# Reading a minibinder interface on an Actinomycetes HIT domain protein

The surface covered by this 88-residue minibinder was a patch of strands bearing hydrophobic side chains, bordered by loops rich in histidine, proline and acidic residues. It belonged to a HIT domain-containing protein from Actinomycetes.

Target sequence: MIREDAARWVTRGPVVSAFVPLDPLAPGHTLVVPTSHWTDIFDAPPQVLAQAMTLVQLLAEKMRSELKAGGVNILSASGPGSEQSVPHLHFHVVPRWSDDAFTTWPAHQSRHRFVGDPVTQLANAMAAIDTT

Starting binder sequence: RRFRDMSPEEKRARIEDLLRRAYSSDEAERRAAIEELIRILGLESFFEAFASADSGPKTKEERKKLFGARLLKRAGIPEGVEPFIALL

Predicted structure:
Amino acid sequence: MIREDAARWVTRGPVVSAFVPLDPLAPGHTLVVPTSHWTDIFDAPPQVLAQAMTLVQLLAEKMRSELKAGGVNILSASGPGSEQSVPHLHFHVVPRWSDDAFTTWPAHQSRHRFVGDPVTQLANAMAAIDTT
Amino acid sequence: RRFRDMSPEEKRARIEDLLRRAYSSDEAERRAAIEELIRILGLESFFEAFASADSGPKTKEERKKLFGARLLKRAGIPEGVEPFIALL
Repeated sequence: MIREDAARWVTRGPVVSAFVPLDPLAPGHTLVVPTSHWTDIFDAPPQVLAQAMTLVQLLAEKMRSELKAGGVNILSASGPGSEQSVPHLHFHVVPRWSDDAFTTWPAHQSRHRFVGDPVTQLANAMAAIDTT
Repeated sequence: RRFRDMSPEEKRARIEDLLRRAYSSDEAERRAAIEELIRILGLESFFEAFASADSGPKTKEERKKLFGARLLKRAGIPEGVEPFIALL
């Protein structure tokens, strides 16, 4: 006889799995995780990320069909300063309905000041990758 | 020495040390600490603590405290042993 204090799994797989937070932000709110430990988007292999996003897509489609969600938010935090509260890579998949009173976007812009043109700097770094 | 053979005080100290490292600025240290937590507590306990902490409309600091508290509970540390706050 076992009385389990286990997470409530939506699905479990060898590479990626999904479970429900104890106090969900919305009905059906699901967390997609690598089954093995990867800390965040920076250390996870591309193959794990691809499988995670495939599972996210599948869950989002099921949220529309099974829960009648009108939309879905997909959120993740990686690295220091991102407010990642548990240091294991995860994607929040949050179903949305009209008038659900849930808000996604912050009321304020970032207070961080950048000297120069950050978009040009990023674009140049991406172009340098493509020249090889 | 195996984690399960430690006293409650030793288990608390071990988990608190691992959690401090899990939130360090050093990526390799963070990864090793979480891997060790999973090794000593098991995946089921780790993800249960995860589910408990990363839920609801809470600040990041509240979630970190909940994660730590839940890990201690999963480790079998007696109820009423107080909080984790000073390490996070």

All complexes were predicted, and effects on binding were read from computed interface scores rather than measured.

In the starting model, binder helix 3 lay across target Phe19, Val33 and His88, and the loop after it followed target Pro21 to Leu25. Helix 2 covered target His37, while helix 4 met the target loop around Ser85. Each mutant carried two binder substitutions and was compared with the reference, meaning the best design up to that point.

## Mutant 1

Glu27 to Pro with Ala51 to Lys ranked far worse than the starting design. Proline removed a negative charge near target Asp40 and Asp43 but made no lasting contact, and it could have strained helix 2. Lys51 kept alanine's contact with target Phe19 and backbone hydrogen bond to Leu22, and also reached Ala6, Ala7 and Pro21. Elsewhere the binder lost its salt bridge to target Asp43 and some packing against His37 and Leu25, so local gains came with distant losses.

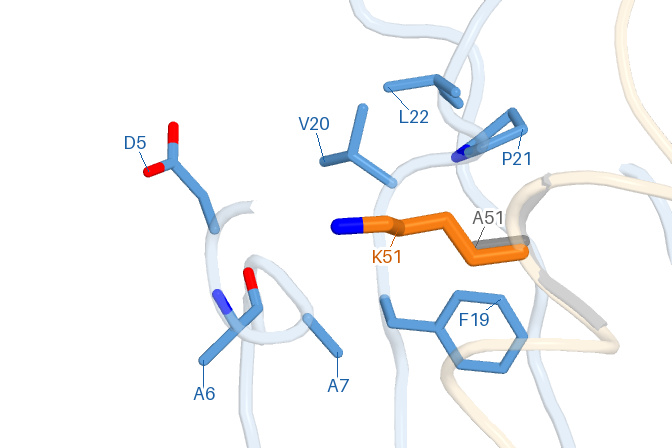
Ala51 to Lys near target Ala7, Phe19 and Pro21, with the old side chain gray, the new one orange and target residues blue. In every panel, a dashed line is a polar contact in that particular model; the text goes by what most predictions agree on, which may be fewer bonds.

## Mutant 2

Ile38 to Asn with Pro57 to Trp was strongly disfavored by the calculation. Ile38 had rested against target His37, and Pro57 against target Leu25. The mutant could not be placed reliably, so its contacts were unknown. Losing a nonpolar contact or replacing a rigid loop residue with a bulky one could each have contributed.

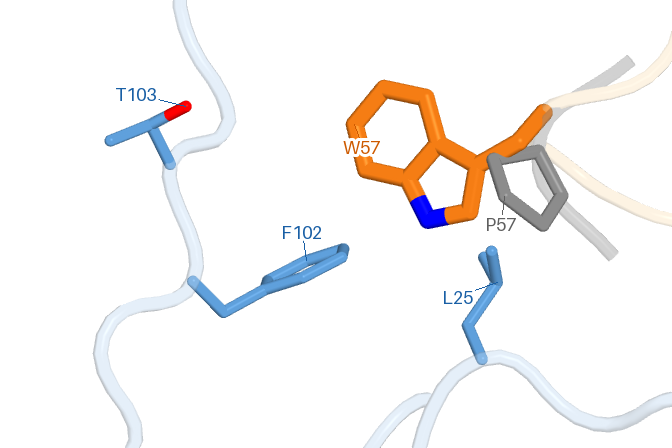
Pro57 to Trp beside target Leu25, Phe102 and Thr103.

## Mutant 3

Combining Glu44 to Lys and Phe47 to Trp gave a far inferior score. No dependable complex emerged. Glu44 had formed a salt bridge with target Arg12, which lysine would be expected to repel. Phe47 had fitted among target Trp9, Phe19, Val33 and His88, where a larger indole may have lacked room.

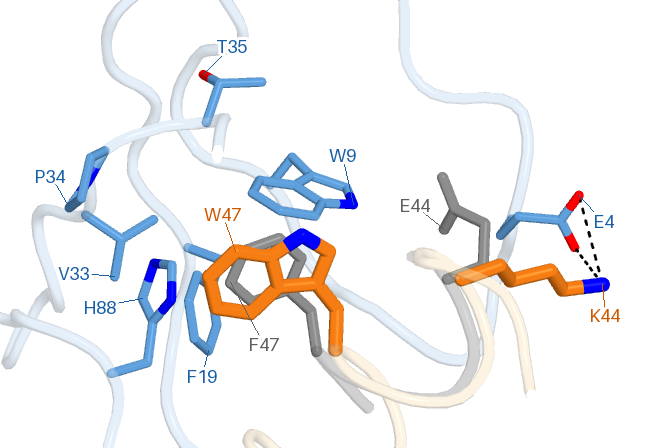
Phe47 to Trp and Glu44 to Lys, with target Trp9, Phe19, Val33 and His88.

## Mutant 4

Ala51 to Lys, this time with Ser52 to Ala, ranked far worse. Ser52 had only grazed target Leu22, whereas Ala51 sat directly against target Phe19. The new binding geometry was uncertain, but a second poor result with Lys51 suggested that a long, charged side chain suited this close approach badly.

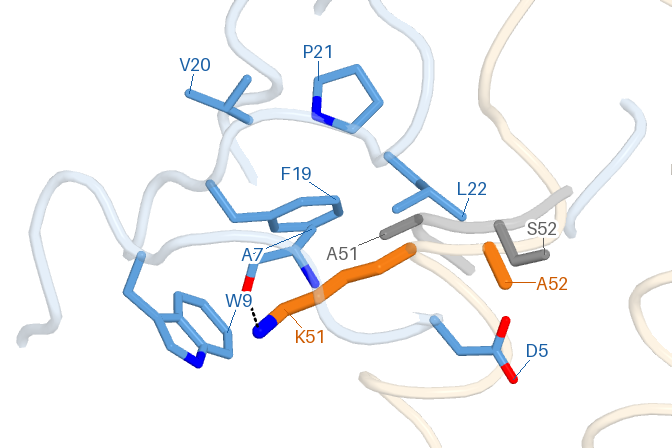
Ala51 to Lys and Ser52 to Ala near target Phe19, Pro21 and Leu22.

## Mutant 5

Phe46 to Tyr with Ala51 to Leu was heavily disfavored. The prediction settled on no trustworthy arrangement. Tyrosine added a hydroxyl to a ring that had leaned on target His88. Leucine added bulk without charge beside target Phe19, hinting that size mattered at binder position 51, although neither substitution was tested alone.

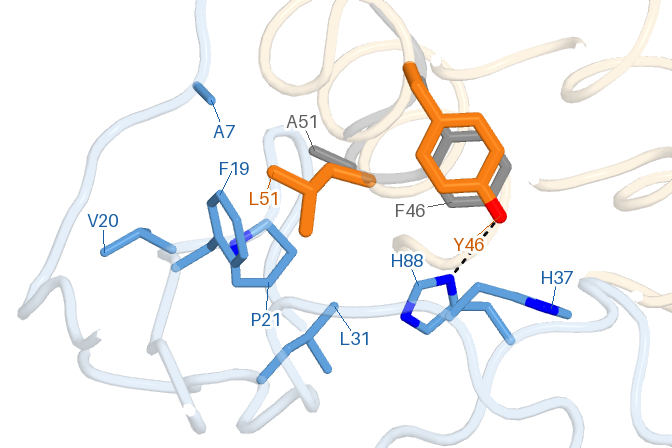
Ala51 to Leu and Phe46 to Tyr, with target Phe19, Pro21 and His88.

## Mutant 6

Glu35 to Arg with Ser52 to Ala ranked better and replaced the starting design as the reference. Arg35 still lay against target His37 and now hydrogen-bonded to its backbone, plausibly because arginine can donate to a carbonyl oxygen. Ala52, like serine, scarcely met target Leu22, though alanine may have steadied helix 3. Either could have helped. The gain came despite binder Tyr23 and Asp54 giving up some contact with target Ser85, and Asp54 no longer packing against target His90.

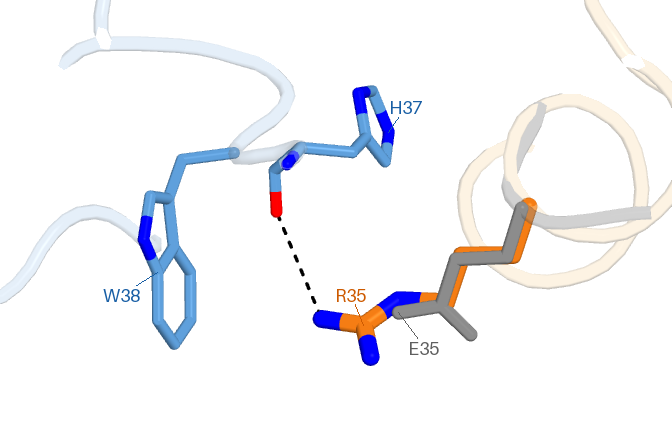
Glu35 to Arg beside target His37 and Trp38.

## Mutant 7

Arg31 to Ala with Phe50 to Ile was inferior by the score to the new reference. Binder position 31 was marginal to the interface before and after. Ile50 retained phenylalanine's contacts with target Phe19, Val86 and His88 but missed Val33 and His90. The shorter, branched side chain probably filled this site less completely than a flat ring.

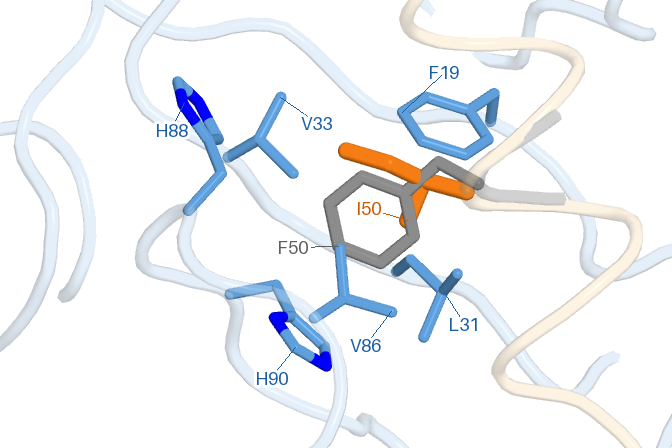
Phe50 to Ile among target Phe19, Val33, Val86, His88 and His90.

## Mutant 8

Arg31 to Met with Ser55 to Thr ranked worse. Met31 made closer contact with target Asp43 than arginine had. Thr55 stayed against target Leu22 and Asp23, but lost serine's contact with Pro21 and hydrogen bond to the Asp23 backbone. Its extra methyl group may have turned the hydroxyl away.

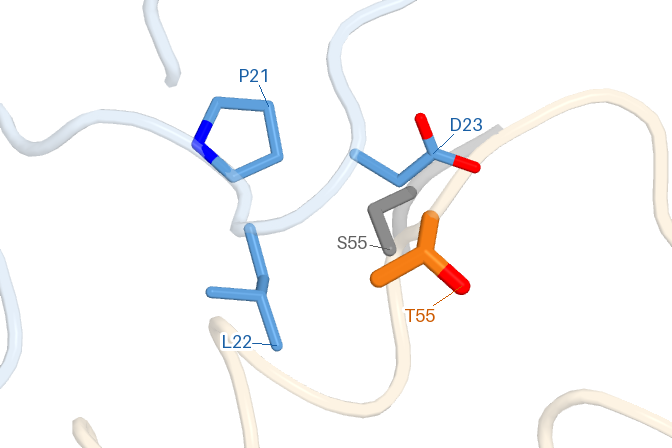
Ser55 to Thr alongside target Pro21, Leu22 and Asp23.

## Mutant 9

With Ile34 to Lys and Arg70 to Lys, the score was far inferior. Ile34 had covered target His37 and Pro87, and Arg70 had hydrogen-bonded to the backbone of target Glu4. No reliable placement showed what followed, but burying a charge against those rings would probably have been costly.

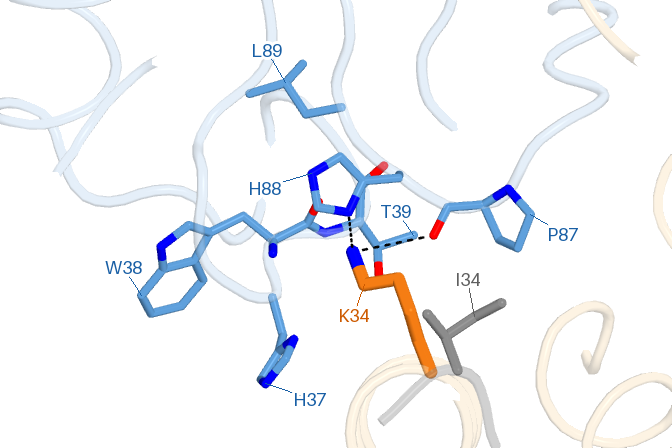
Ile34 to Lys near target His37, Pro87 and His88.

## Mutant 10

Arg30 to Gly with Ile34 to Gly was strongly disfavored. Binder position 30 lost its faint touch on target Pro80. Gly34 left target Pro87 and only brushed His37, although binder Phe67 now reached that proline. Besides removing packing, two flexible glycines may have destabilized helix 2.

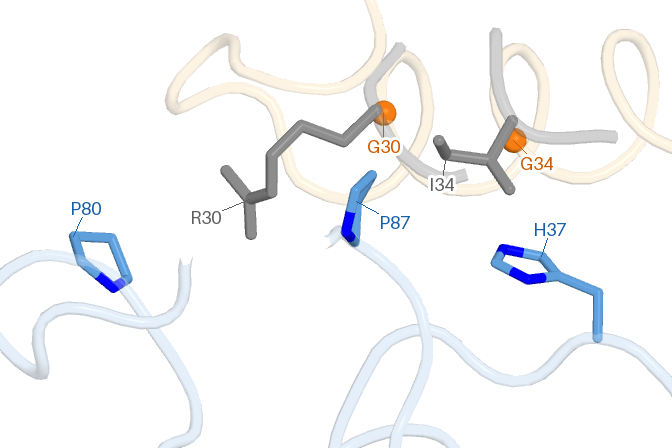
Ile34 to Gly and Arg30 to Gly, with target His37, Pro80 and Pro87.

## Mutant 11

Phe50 to Arg with Phe67 to Asn ranked far below the reference. Both rings had contacted target Val86, with Phe50 also spanning the target patch around Phe19 and Val33. The mutant yielded no credible complex, consistent with charged and polar groups being poor replacements on a hydrophobic surface.

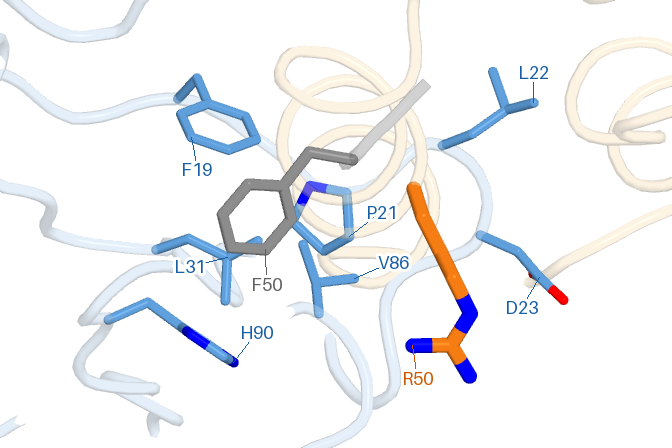
Phe50 to Arg, laid onto the earlier design's pose, near target Phe19, Leu31, Val86 and His90.

## Mutant 12

Phe46 to Ser with Phe47 to Trp proved far inferior by the score. The binder shifted, and Ser46 did not keep phenylalanine's contact with target His88. Trp47 left target Trp9, Phe19 and Val33 to lie against His37, Val86, Pro87 and His88, perhaps entering the space vacated by binder Phe46. Binder Ile34 and Arg35 also stopped packing against target His37, and a new salt bridge to target Asp40 apparently did not compensate.

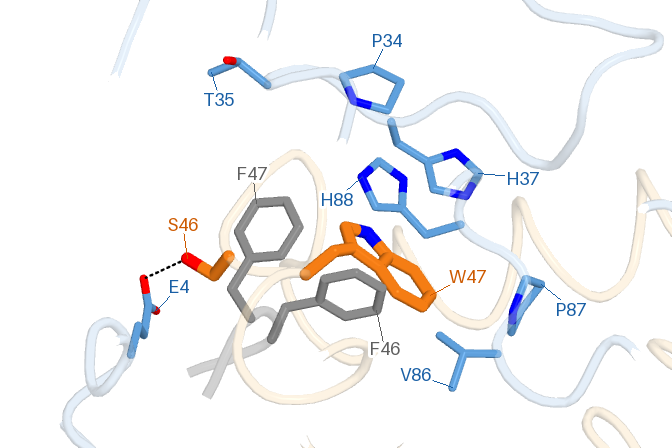
Phe47 to Trp and Phe46 to Ser, with target His37, Val86, Pro87 and His88.

## Mutant 13

Glu44 to Gln with Ser55 to Asn was sharply disfavored by the calculation. The binder's position became uncertain. Glutamine removed the charge that had paired with target Arg12, while asparagine may have been too large to reproduce serine's hydrogen bond to the target Asp23 backbone. Both readings fitted the earlier mutants at these positions.

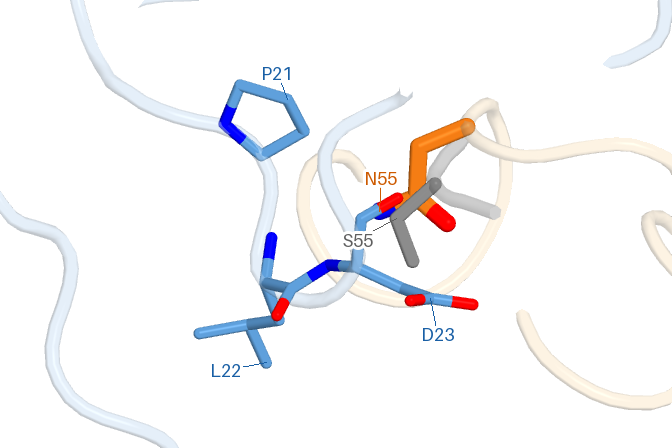
Ser55 to Asn beside target Pro21, Leu22 and Asp23.

## Mutant 14

Glu48 to Thr with Lys60 to Arg ranked about level with the reference and was not kept. Thr48 preserved contact with target Asp5 and Ala6 and added a hydrogen bond to the Ala7 backbone. Arg60 stayed against target Glu83 and Ser85 and bonded to the Gln84 backbone. Binder Arg74 also regained a salt bridge with target Asp5. These added contacts left the flat result unexplained.

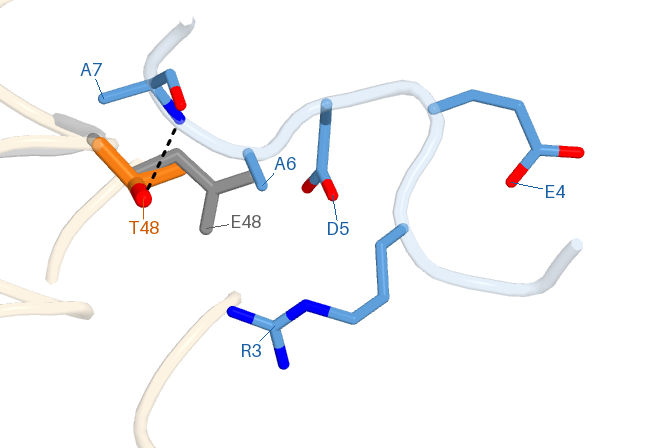
Glu48 to Thr near target Asp5, Ala6 and Ala7.

## Mutant 15

Arg30 to Lys with Lys60 to Ser was favored by the calculation, and both substitutions entered the reference. Binder position 30 merely exchanged a glancing contact with target Pro80 for one with Thr39. Ser60 remained against target Glu83 and hydrogen-bonded to Ser85, where lysine had only packed. Binder Lys64 now met target Ser85 too. A short polar side chain may have fitted this loop more closely, though its effect was not isolated.

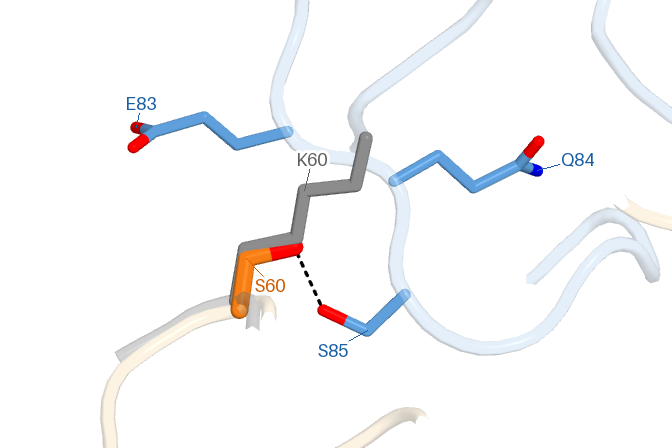
Lys60 to Ser beside target Glu83, Gln84 and Ser85.

## Mutant 16

Leu43 to Met with Gly56 to Ser ranked worse than the updated reference. Both leucine and methionine only skimmed target Thr35. Ser56 lost glycine's backbone-to-backbone hydrogen bond with target Asp23. Glycine adopts backbone angles that other residues find difficult, and the binder loop may have needed that freedom.

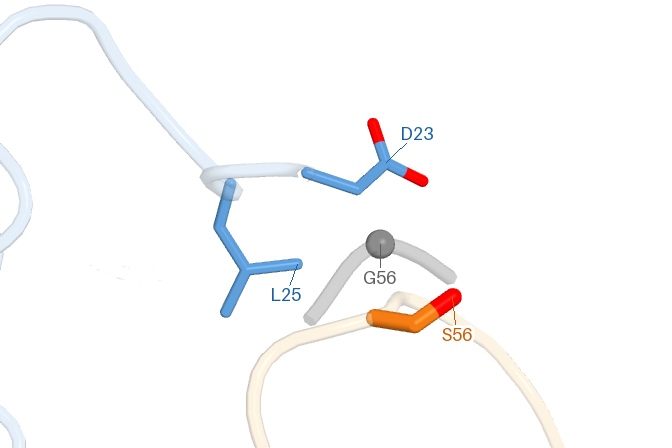
Gly56 to Ser near target Asp23 and Leu25.

## Mutant 17

Ser60 to Lys with Phe67 to Leu gave a much inferior score. Lys60 lost serine's contacts with target Glu83 and Ser85 and hardly reached Gln84, while binder Lys64 also left Ser85. Leu67 retained only a trace of phenylalanine's packing against target Val86. Since earlier references had accommodated Lys60, losing the ring probably contributed.

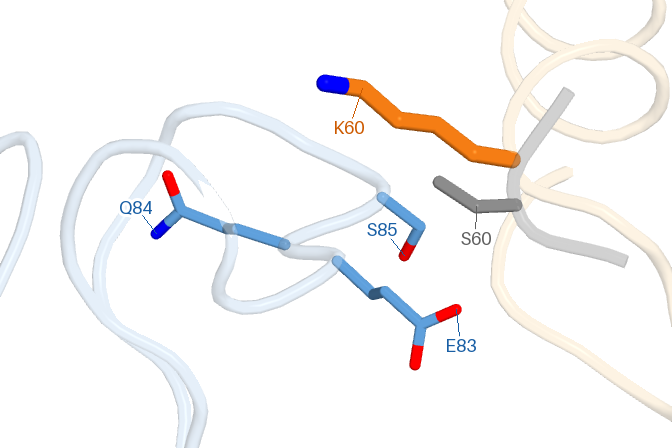
Ser60 to Lys beside target Glu83, Gln84 and Ser85.

## What this target wants from a binder

The best design was mutant 15, which carried Arg30 to Lys, Glu35 to Arg, Ser52 to Ala and Lys60 to Ser. It ranked far better than the start, with a confidently predicted interface.

Final binder sequence: RRFRDMSPEEKRARIEDLLRRAYSSDEAEKRAAIRELIRILGLESFFEAFAAADSGPKTSEERKKLFGARLLKRAGIPEGVEPFIALL

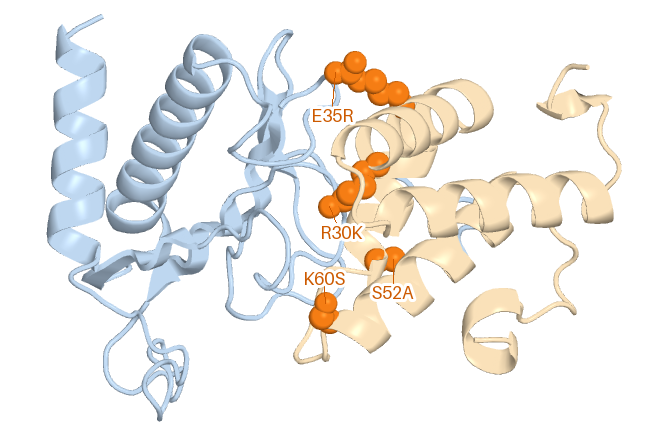
The final complex, with the target pale blue, the binder pale orange and side chains that differ from the start as orange spheres.

The predictions favored keeping an aromatic center on helix 3, with binder Phe46, Phe47 and Phe50 covering target Trp9, Phe19, Val33 and His88, and a small Ala51 beside them. Around it, they favored nonpolar packing from binder Ile34 onto target His37 and Pro87, and from binder Phe67 onto target Val86.

At the edges, the preferred designs had specific polar partners. Acidic Glu44 faced target Arg12, while compact Ser55 and Gly56 bonded to the target Asp23 backbone. Both improvements included a new peripheral hydrogen bond, from binder Arg35 to the target His37 backbone and from binder Ser60 to target Ser85.

Because substitutions came in pairs, these individual preferences remained inferences. Overall, the predictions disfavored mutants with bulk at binder positions 51, 55 or 56, tryptophan at 47, no acid at 44, or smaller or polar replacements for the central hydrophobic residues.